Researcher: The target is an RNA polymerase sigma-70 region 2 domain-containing protein from Bacillota.

Target sequence: MPKTFPPSNYGISAQPALEKYFIQTGFYDLLPLALQLAEEQGFNQDEIIEAICKVNDKFDQYPPTKNRTAWFKTVFQEKLKEARGDILAFQAARKFRQCN

Starting antibody Fv, numbered sequentially along each chain: VH: QVQLVESGGGVVRPGRSLRLSCAASGFTFRRFGMNWVRQAPGKGLEWVAYISYNGDKKYYRDSVKGRFTISRDDSKNTLYLQMNSLRTEDTAVYYCARASNPQSDDDDPPNGLFVWGLGTTVTVSS VL: DIVMTQSPLSLSVTPGEPASISCRSSQSLVNDNGDNRLDWYLQKPGHSPQLLIYLASKRFSGVPDRFSGSGSGTEYTLKISRVEAEDVGVYYCMQSLEYPLTFGQGTKLEIK

Folding the sequences together gives this model.
């Protein structure tokens, strides 16, 4: 089965995979905050992974100048919504092809 | 995966020079501050030097100031330690270690050494 | 420079029993944000050091919950609730409050 963006209820309990992404991007210290923000709004692990990769890209363009935690909180919440949108769009495209 | 691999160690006489390299992979190297830590045979860990993500700040332990130069080449994802005027007490395994998070305008040192290399051995003897 | 002092320097433990390692600093490790800038590292025989605990009490990725850190100010403790064979090695504390970064002298843990 190819790796895709299914709607997922894998839950946040699959932390080892998340930890690797947060170590790689340098936001491991903010992983508890990220999990809290994601749980409050019902985001799943695939959405969190996509979001932290998007945060990494945003950091390259517009890094924080002050208060890294506040910057992360704002940006990560934005990227969670973008990640959900991307995943839903991918799944809709697959469904449309299959129904014909 | 995140990985650091040191090289350039060897056996040299006192007064000579060596350059250590640390090749980084699996993360965006240019965003992180980097450290060198050494361990003399049978002894404990000793921090040697730090370079910030953009290279603007460099710190050294007193015993190596003026002899060692830490540097980085972000295009090659490589950290360097130029060691001049080597002394027998510089004999150690040298590790590179990555800081916990990307450095910003925050004045505090990073929250620890999250990623460690494999080490390279430097022996300074007559 | 901040001097870090560990005790004991050597510890021999029966498997399944607890272990406790102390680390004392020559000055407070609390920064302006209230963080205790103290890490714990383990160096297993023949390996590079690895991070166990950062900011005095936070477990790093992959570290079993039998490891816990506590303390504040100038006194810190690493506890292992039930020692296992894989815990053998040398434990170091390190302060990250100011440069130069400094380590304790190490505590060797052995299995009886």
């Amino acid at each position: 089965m190819p790796k895709t963006f299914p709607p997922s209820n894998y839950g946040i309990s699959a932390q080892p995979a998340l930890e690797k992404y947060f170590i790689q991007t340098g936001f491991y210290d903010l992983l508890p905050l990220a999990l809290q923000l994601a749980e409050e709004q019902g985001f799943n692990q695939d959405e969190i992974i996509e979001a932290i990769c998007k945060v990494n890209d945003k950091f390259d363009q517009y890094p924080p100048t002050k208060n890294r935690t506040a910057w992360f909180k704002t940006v990560f919440q934005e990227k969670l919504k973008e990640a959900r949108g991307d995943i839903l769009a991918f799944q809709a495209a697959r469904k449309f092809r299959q129904c014909n | 995966q995140v990985q650091l691999v040191e090289s350039g160690g060897g056996v040299v006489r006192p007064g000579r020079s060596l350059r250590l390299s640390c090749a980084a992979s699996g993360f965006t190297f240019r965003r992180f501050g980097m450290n060198w830590v050494r361990q003399a045979p049978g002894k404990g860990l000793e921090w040697v030097a730090y370079i910030s993500y953009n290279g603007d700040k460099k710190y050294y332990r007193d015993s190596v100031k003026g002899r060692f130069t830490i540097s980085r080449d972000d295009s090659k994802n490589t950290l360097y330690l130029q060691m001049n005027s080597l002394r027998t007490e510089d004999t150690a395994v040298y590790y590179c270690a990555r800081a916990s998070n990307p450095q910003s305008d925050d004045d505090d040192p990073p929250n620890g050494l999250f990623v460690w290399g494999l080490g390279t051995t430097v022996t300074v003897s007559s | 420079d901040i001097v870090m002092t560990q005790s004991p320097l050597s510890l021999s433990v029966t498997p399944g029993e607890p272990a406790s390692i102390s680390c004392r600093s020559s000055q407070s490790l609390v920064n302006d944000n209230g963080d205790n800038r103290l890490d714990w590292y383990l160096q297993k025989p023949g390996h590079s050091p690895q991070l166990l605990i950062y900011l005095a009490s936070k477990r790093f990725s992959g570290v079993p919950d039998r490891f816990s850190g506590s303390g504040s100010g100038t006194e810190y403790t690493l506890k292992i609730s039930r020692v296992e064979a894989e815990d053998v090695g040398v434990y170091y504390c390190m302060q990250s409050l100011e440069y130069p970064l400094t380590f304790g002298q190490g505590t060797k843990l052995e299995i009886k």

Modeller: Every binding outcome comes from a computed assessment of a predicted structure, so neither is measured.

Researcher: What happens in the first round, with VH F32E?

Modeller: It is expected to reduce affinity, so the starting design remains the current lead. VH Phe32, in CDR-H1, rests against Gly26 in a target loop, and the glutamate variant cannot be placed reliably. Glycine leaves its backbone accessible, which probably suits a flat ring better than a charged group that needs water or a polar partner.

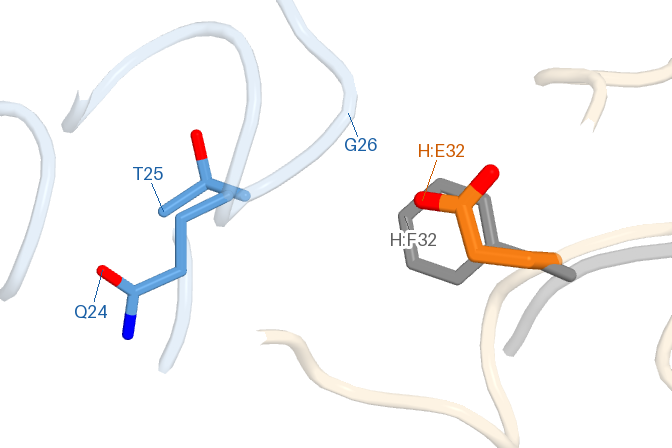
VH F32E beside target Gln24, Thr25 and Gly26, with the old side chain gray, the new one orange and target residues blue. These views use one predicted model apiece and draw its polar contacts as dashes; only those that persist from model to model count as bonds in the text.

Researcher: And VL F60M, in CDR-L2?

Modeller: That is a poorer predicted binder. VL Phe60 lies against target Ile23 and Tyr28, whereas the binding mode with methionine is uncertain. Both side chains are hydrophobic, so the ring's shape and rigidity may be what matters.

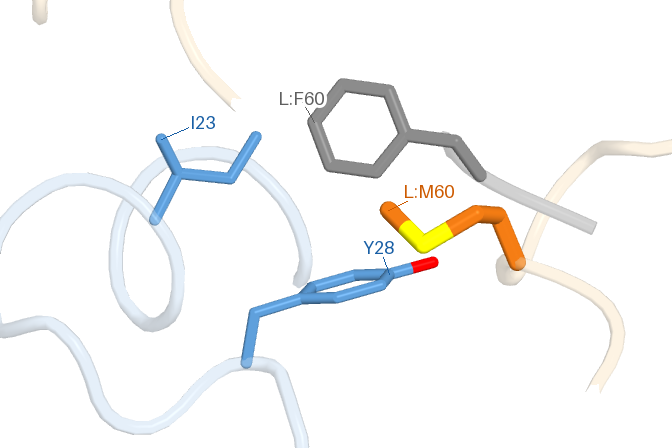
VL F60M with target Ile23 and Tyr28.

Researcher: What about its neighbour, with VL S61K?

Modeller: It scores below the current lead. VL Ser61 hydrogen-bonds to target Glu19, touches both Glu19 and Tyr28, and makes a backbone hydrogen bond to Tyr28. Lysine could in principle pair with the glutamate, but no dependable arrangement emerges. Its long, charged side chain may be hard to accommodate here.

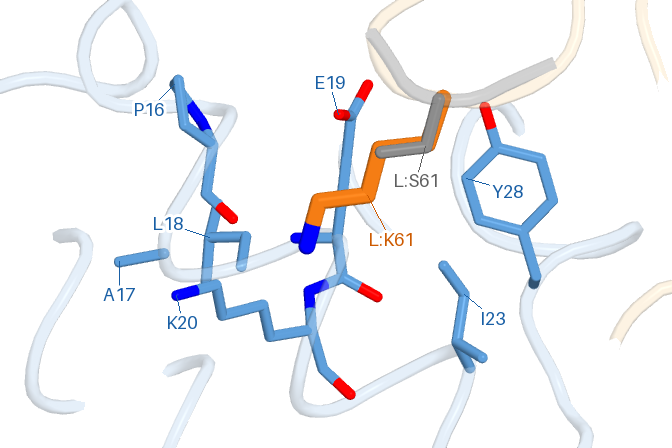
VL S61K among target residues including Glu19, Lys20, Ile23 and Tyr28.

Researcher: How does VH G26I fare in CDR-H1?

Modeller: It scores about level with the current lead and is not kept. VH Gly26 only grazes target Gln24, and isoleucine does little more, brushing target Gln24 and Asn100. As the antibody shifts, VH Asn101 gains a hydrogen bond to target Arg68 while VH Val2 loses its packing with target Gln24. These changes may cancel out.

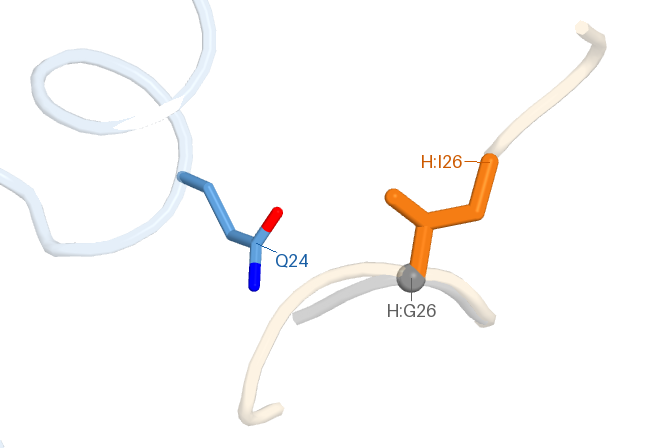
VH G26I near target Gln24.

Researcher: What does VL S61Y do?

Modeller: Predicted affinity is essentially unchanged, so serine stays. Tyrosine gives up the hydrogen bond to target Glu19 but, in a shifted pose, adds contact with target Ile23. It preserves the packing with target Glu19 and Tyr28 and the backbone bond to Tyr28. Extra nonpolar contact plausibly offsets the lost polar one.

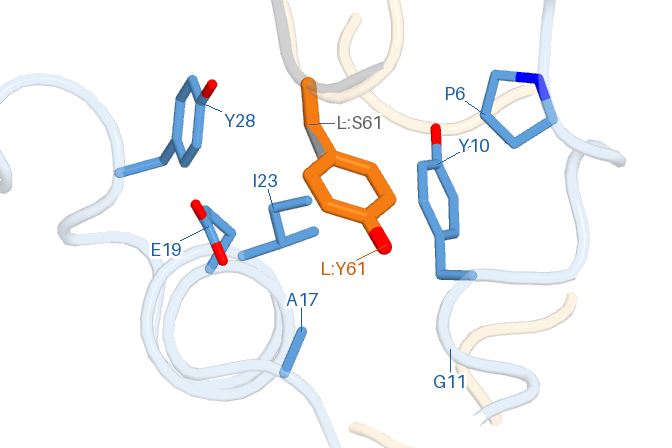
VL S61Y with surrounding target residues, including Glu19, Ile23 and Tyr28.

Researcher: And VH S100R, in CDR-H3?

Modeller: This substitution is expected to enhance affinity greatly, and the variant becomes the current lead. Serine scarcely reaches target Gly26, whereas arginine lies against target Asp29 and forms a salt bridge with it. VH Pro102 also gains contact with target Phe27, and VH Ser104 with target Pro63 and Pro64. The charge pair and added packing apparently outweigh two costs: the arginine sits near the positive target Arg68, and VH Phe114 loses contact with target Tyr28.

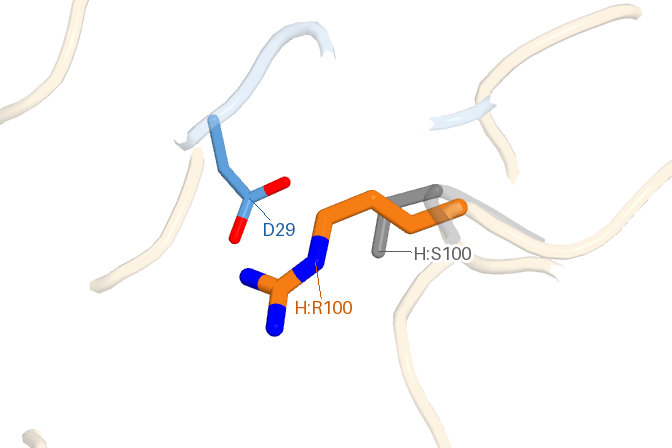
VH S100R with target Asp29.

Researcher: What comes of VL F60D?

Modeller: It is expected to be a much weaker binder. The phenylalanine covers target Ile23 and Tyr28, and with aspartate the complex has no trustworthy geometry. A small, charged group is a poor match for that nonpolar patch. Together with the methionine result, this suggests a preference for an aromatic ring.

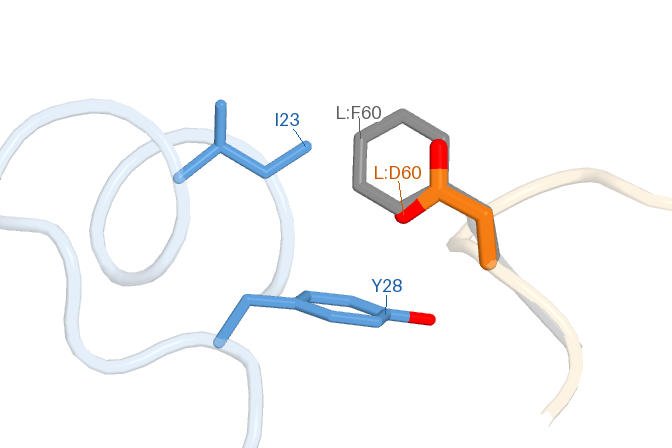
VL F60D beside target Ile23 and Tyr28.

Researcher: How about VL S61V?

Modeller: It is far inferior by the score. Valine lacks the hydroxyl for serine's bond to target Glu19, and its own contacts cannot be assigned with confidence. Tyrosine loses that bond without penalty, however, so shape may matter more. Branching close to the main chain could disturb the backbone bond to target Tyr28.

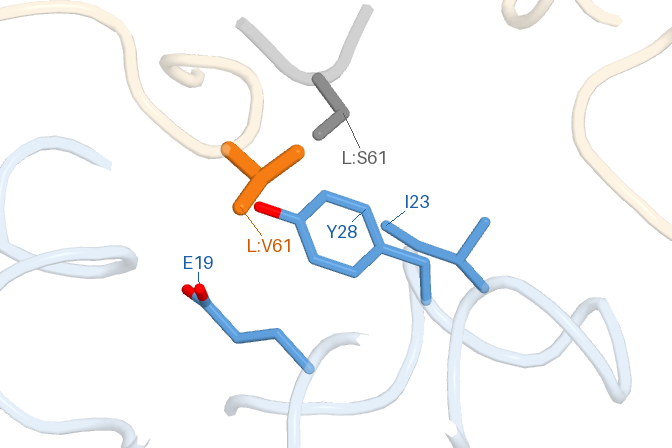
VL S61V with target Glu19, Ile23 and Tyr28.

Researcher: And VL S61I?

Modeller: This scores far below the current lead. No reliable arrangement replaces serine's contacts with target Glu19 and Tyr28. Isoleucine branches at the beta carbon, as valine does and tyrosine does not, which fits the same inference. The comparison is imperfect, because the tyrosine variant lacks VH Arg100.

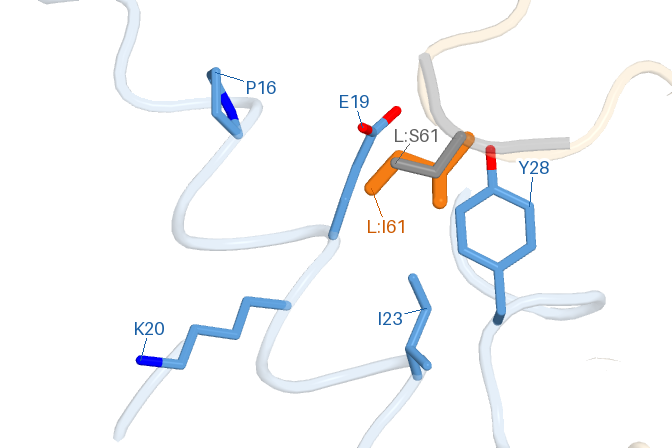
VL S61I amid target Pro16, Glu19, Lys20, Ile23 and Tyr28.

Researcher: Back in CDR-H3, what is the result of VH N101R?

Modeller: It gives a much poorer predicted binder. VH Asn101 sits against target Arg68, and the variant has no well-defined placement. Repulsion is a likely cause, since another positive charge would join both target Arg68 and VH Arg100.

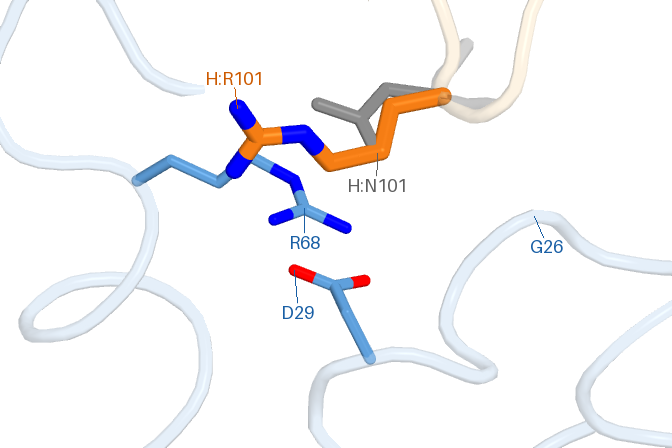
VH N101R near target Gly26, Asp29 and Arg68.

Researcher: What happens with VH R100M?

Modeller: It is expected to reduce affinity sharply. Methionine offers a long side chain but cannot reproduce arginine's salt bridge with target Asp29, and the docking becomes uncertain. With both serine and methionine well behind arginine, the charge appears to matter beyond reach alone.

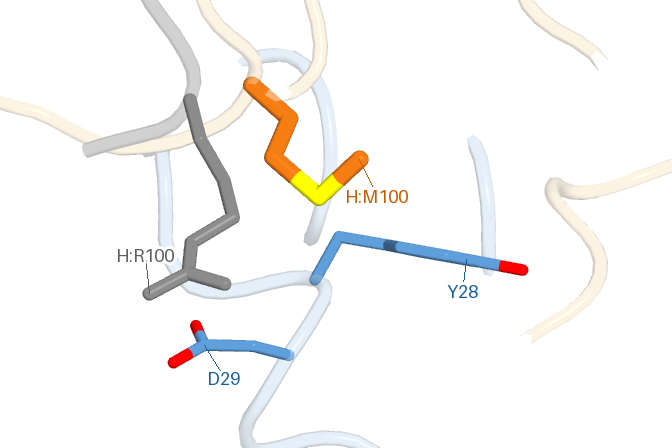
VH R100M beside target Tyr28 and Asp29.

Researcher: Further along that loop, what about VH S104L?

Modeller: The variant is far inferior by the score. In the current lead, VH Ser104 nestles against target Pro63 and Pro64 and hydrogen-bonds to the Pro64 backbone. Leucine yields no convincing pose, perhaps because it is too bulky beside these rigid prolines.

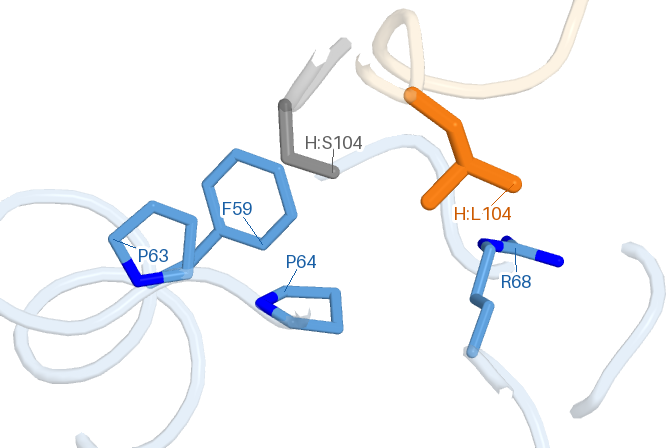
VH S104L with target Phe59, Pro63, Pro64 and Arg68.

Researcher: And VH S104A?

Modeller: This is a better predicted binder and becomes the current lead, with VH Arg100 retained. Alanine keeps the packing with target Pro64 but loses the hydrogen bond and the Pro63 contact. Elsewhere, VH Thr28 gains a hydrogen bond to target Asn56. Given the leucine result, small size seems more important here than a hydroxyl, and the new bond may contribute.

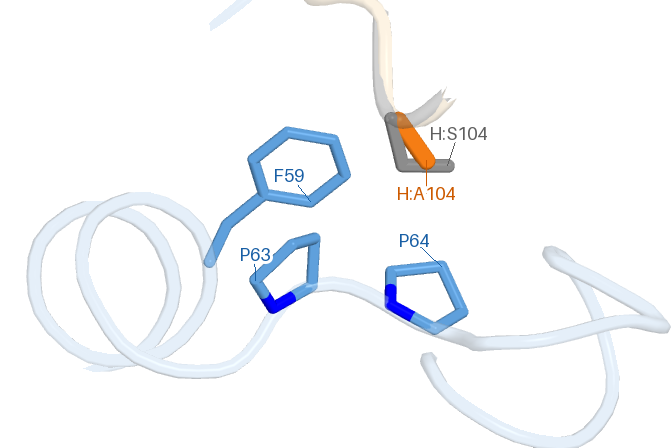
VH S104A near target Phe59, Pro63 and Pro64.

Researcher: What does the adjacent substitution VH Q103V give?

Modeller: It is expected to be a far weaker binder. Glutamine and valine both make only glancing contact with target Phe59, so the contacts do not explain the drop. An effect on the shape of CDR-H3 is possible.

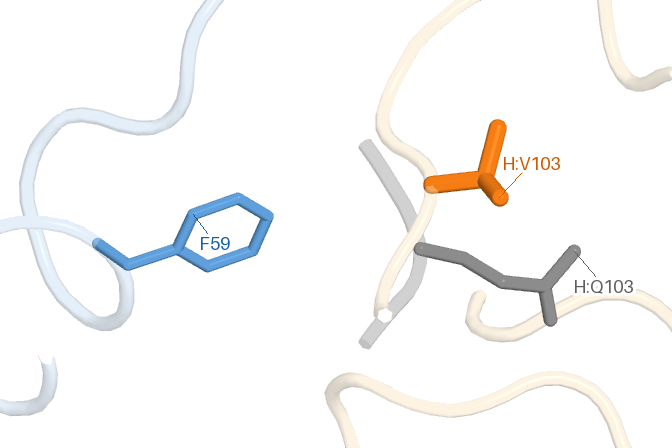
VH Q103V beside target Phe59.

Researcher: How does VH N101R fare now that VH Ala104 is present?

Modeller: It again scores far below the current lead. Here VH Asn101 both touches and hydrogen-bonds to target Arg68, while arginine leaves the binding mode unresolved. The same result on two backgrounds supports the idea of charge repulsion.

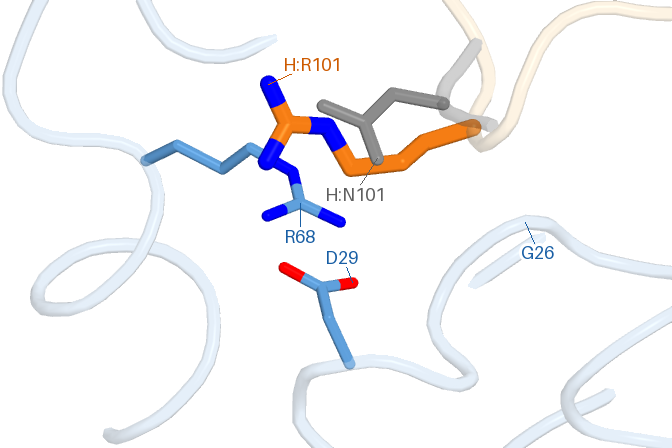
VH N101R with target Gly26, Asp29 and Arg68.

Researcher: And VH N101W?

Modeller: Tryptophan is expected to reduce affinity. It lies against target Asp29 and Arg68 but lacks asparagine's hydrogen bond to Arg68. The antibody moves, and VH Arg100 loses its packing with target Asp29, so the large ring may compete with its neighbour for space.

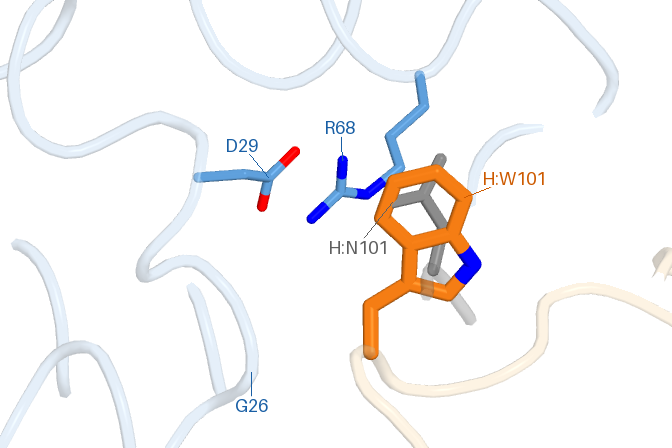
VH N101W beside target Gly26, Asp29 and Arg68.

Researcher: In CDR-H1, what comes of VH G26N?

Modeller: It is superior by the score and becomes the current lead. Asparagine, like glycine, only skims target Gln24, so the contacts offer no explanation. It might favor a useful loop conformation that isoleucine does not, but that is conjecture.

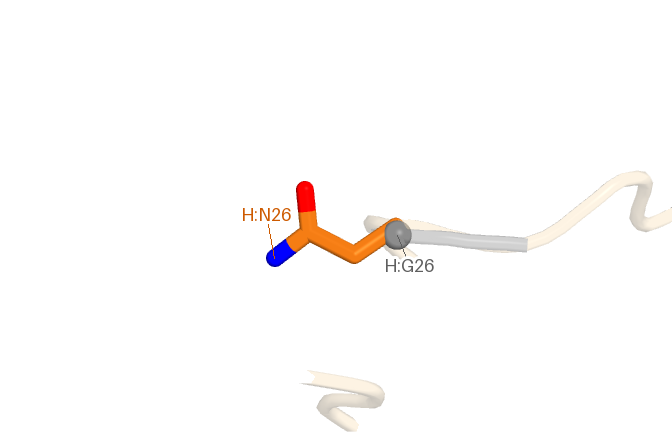
VH G26N, with no target residue close enough to be drawn.

Researcher: Which design is best overall?

Modeller: The one carrying VH G26N, S100R and S104A, with VL unchanged. It is expected to be a much stronger binder than the starting design, and its interface is predicted with confidence.

Final sequences: VH: QVQLVESGGGVVRPGRSLRLSCAASNFTFRRFGMNWVRQAPGKGLEWVAYISYNGDKKYYRDSVKGRFTISRDDSKNTLYLQMNSLRTEDTAVYYCARARNPQADDDDPPNGLFVWGLGTTVTVSS VL: DIVMTQSPLSLSVTPGEPASISCRSSQSLVNDNGDNRLDWYLQKPGHSPQLLIYLASKRFSGVPDRFSGSGSGTEYTLKISRVEAEDVGVYYCMQSLEYPLTFGQGTKLEIK

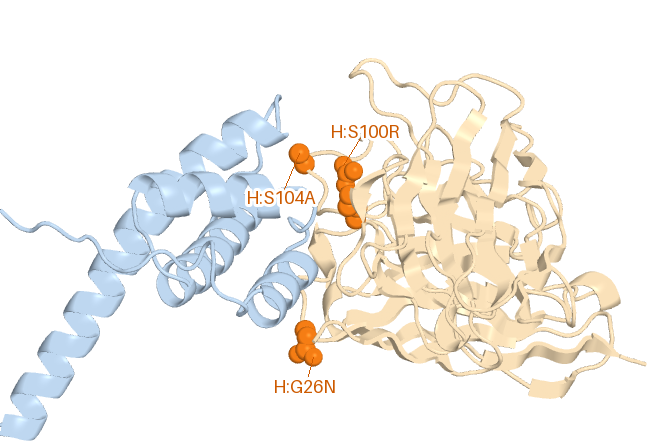
The whole final complex, with the target pale blue, the binder pale orange and side chains that differ from the start as orange spheres.

Researcher: What does this target want from a binder?

Modeller: In CDR-H3, the predictions favor arginine at VH 100 to pair with target Asp29, a compact, neutral polar residue at VH 101 beside target Arg68, and a small side chain at VH 104 against target Pro64. Between them, VH Pro102 contacts target Gly26, Phe27 and Phe59.

They also favor aromatic rings at VH 32, over target Gly26, and at VL 60, against target Ile23 and Tyr28. Serine suits VL 61, with tyrosine tolerated in the starting design. VH Asn26 and Gln103 are preferred despite minimal contact. The modelled interface further includes a salt bridge from VH Arg30 to target Asp60 and hydrogen bonds from VH Arg98 to the backbone of target Ile23 and Gln24, though no round tests these.

The predictions argue against replacing either phenylalanine with an acidic residue, or putting methionine at VL 60 or VH 100. They also disfavor lysine or beta-branched residues at VL 61, valine at VH 103, bulk at VH 104, and a large or positive side chain at VH 101.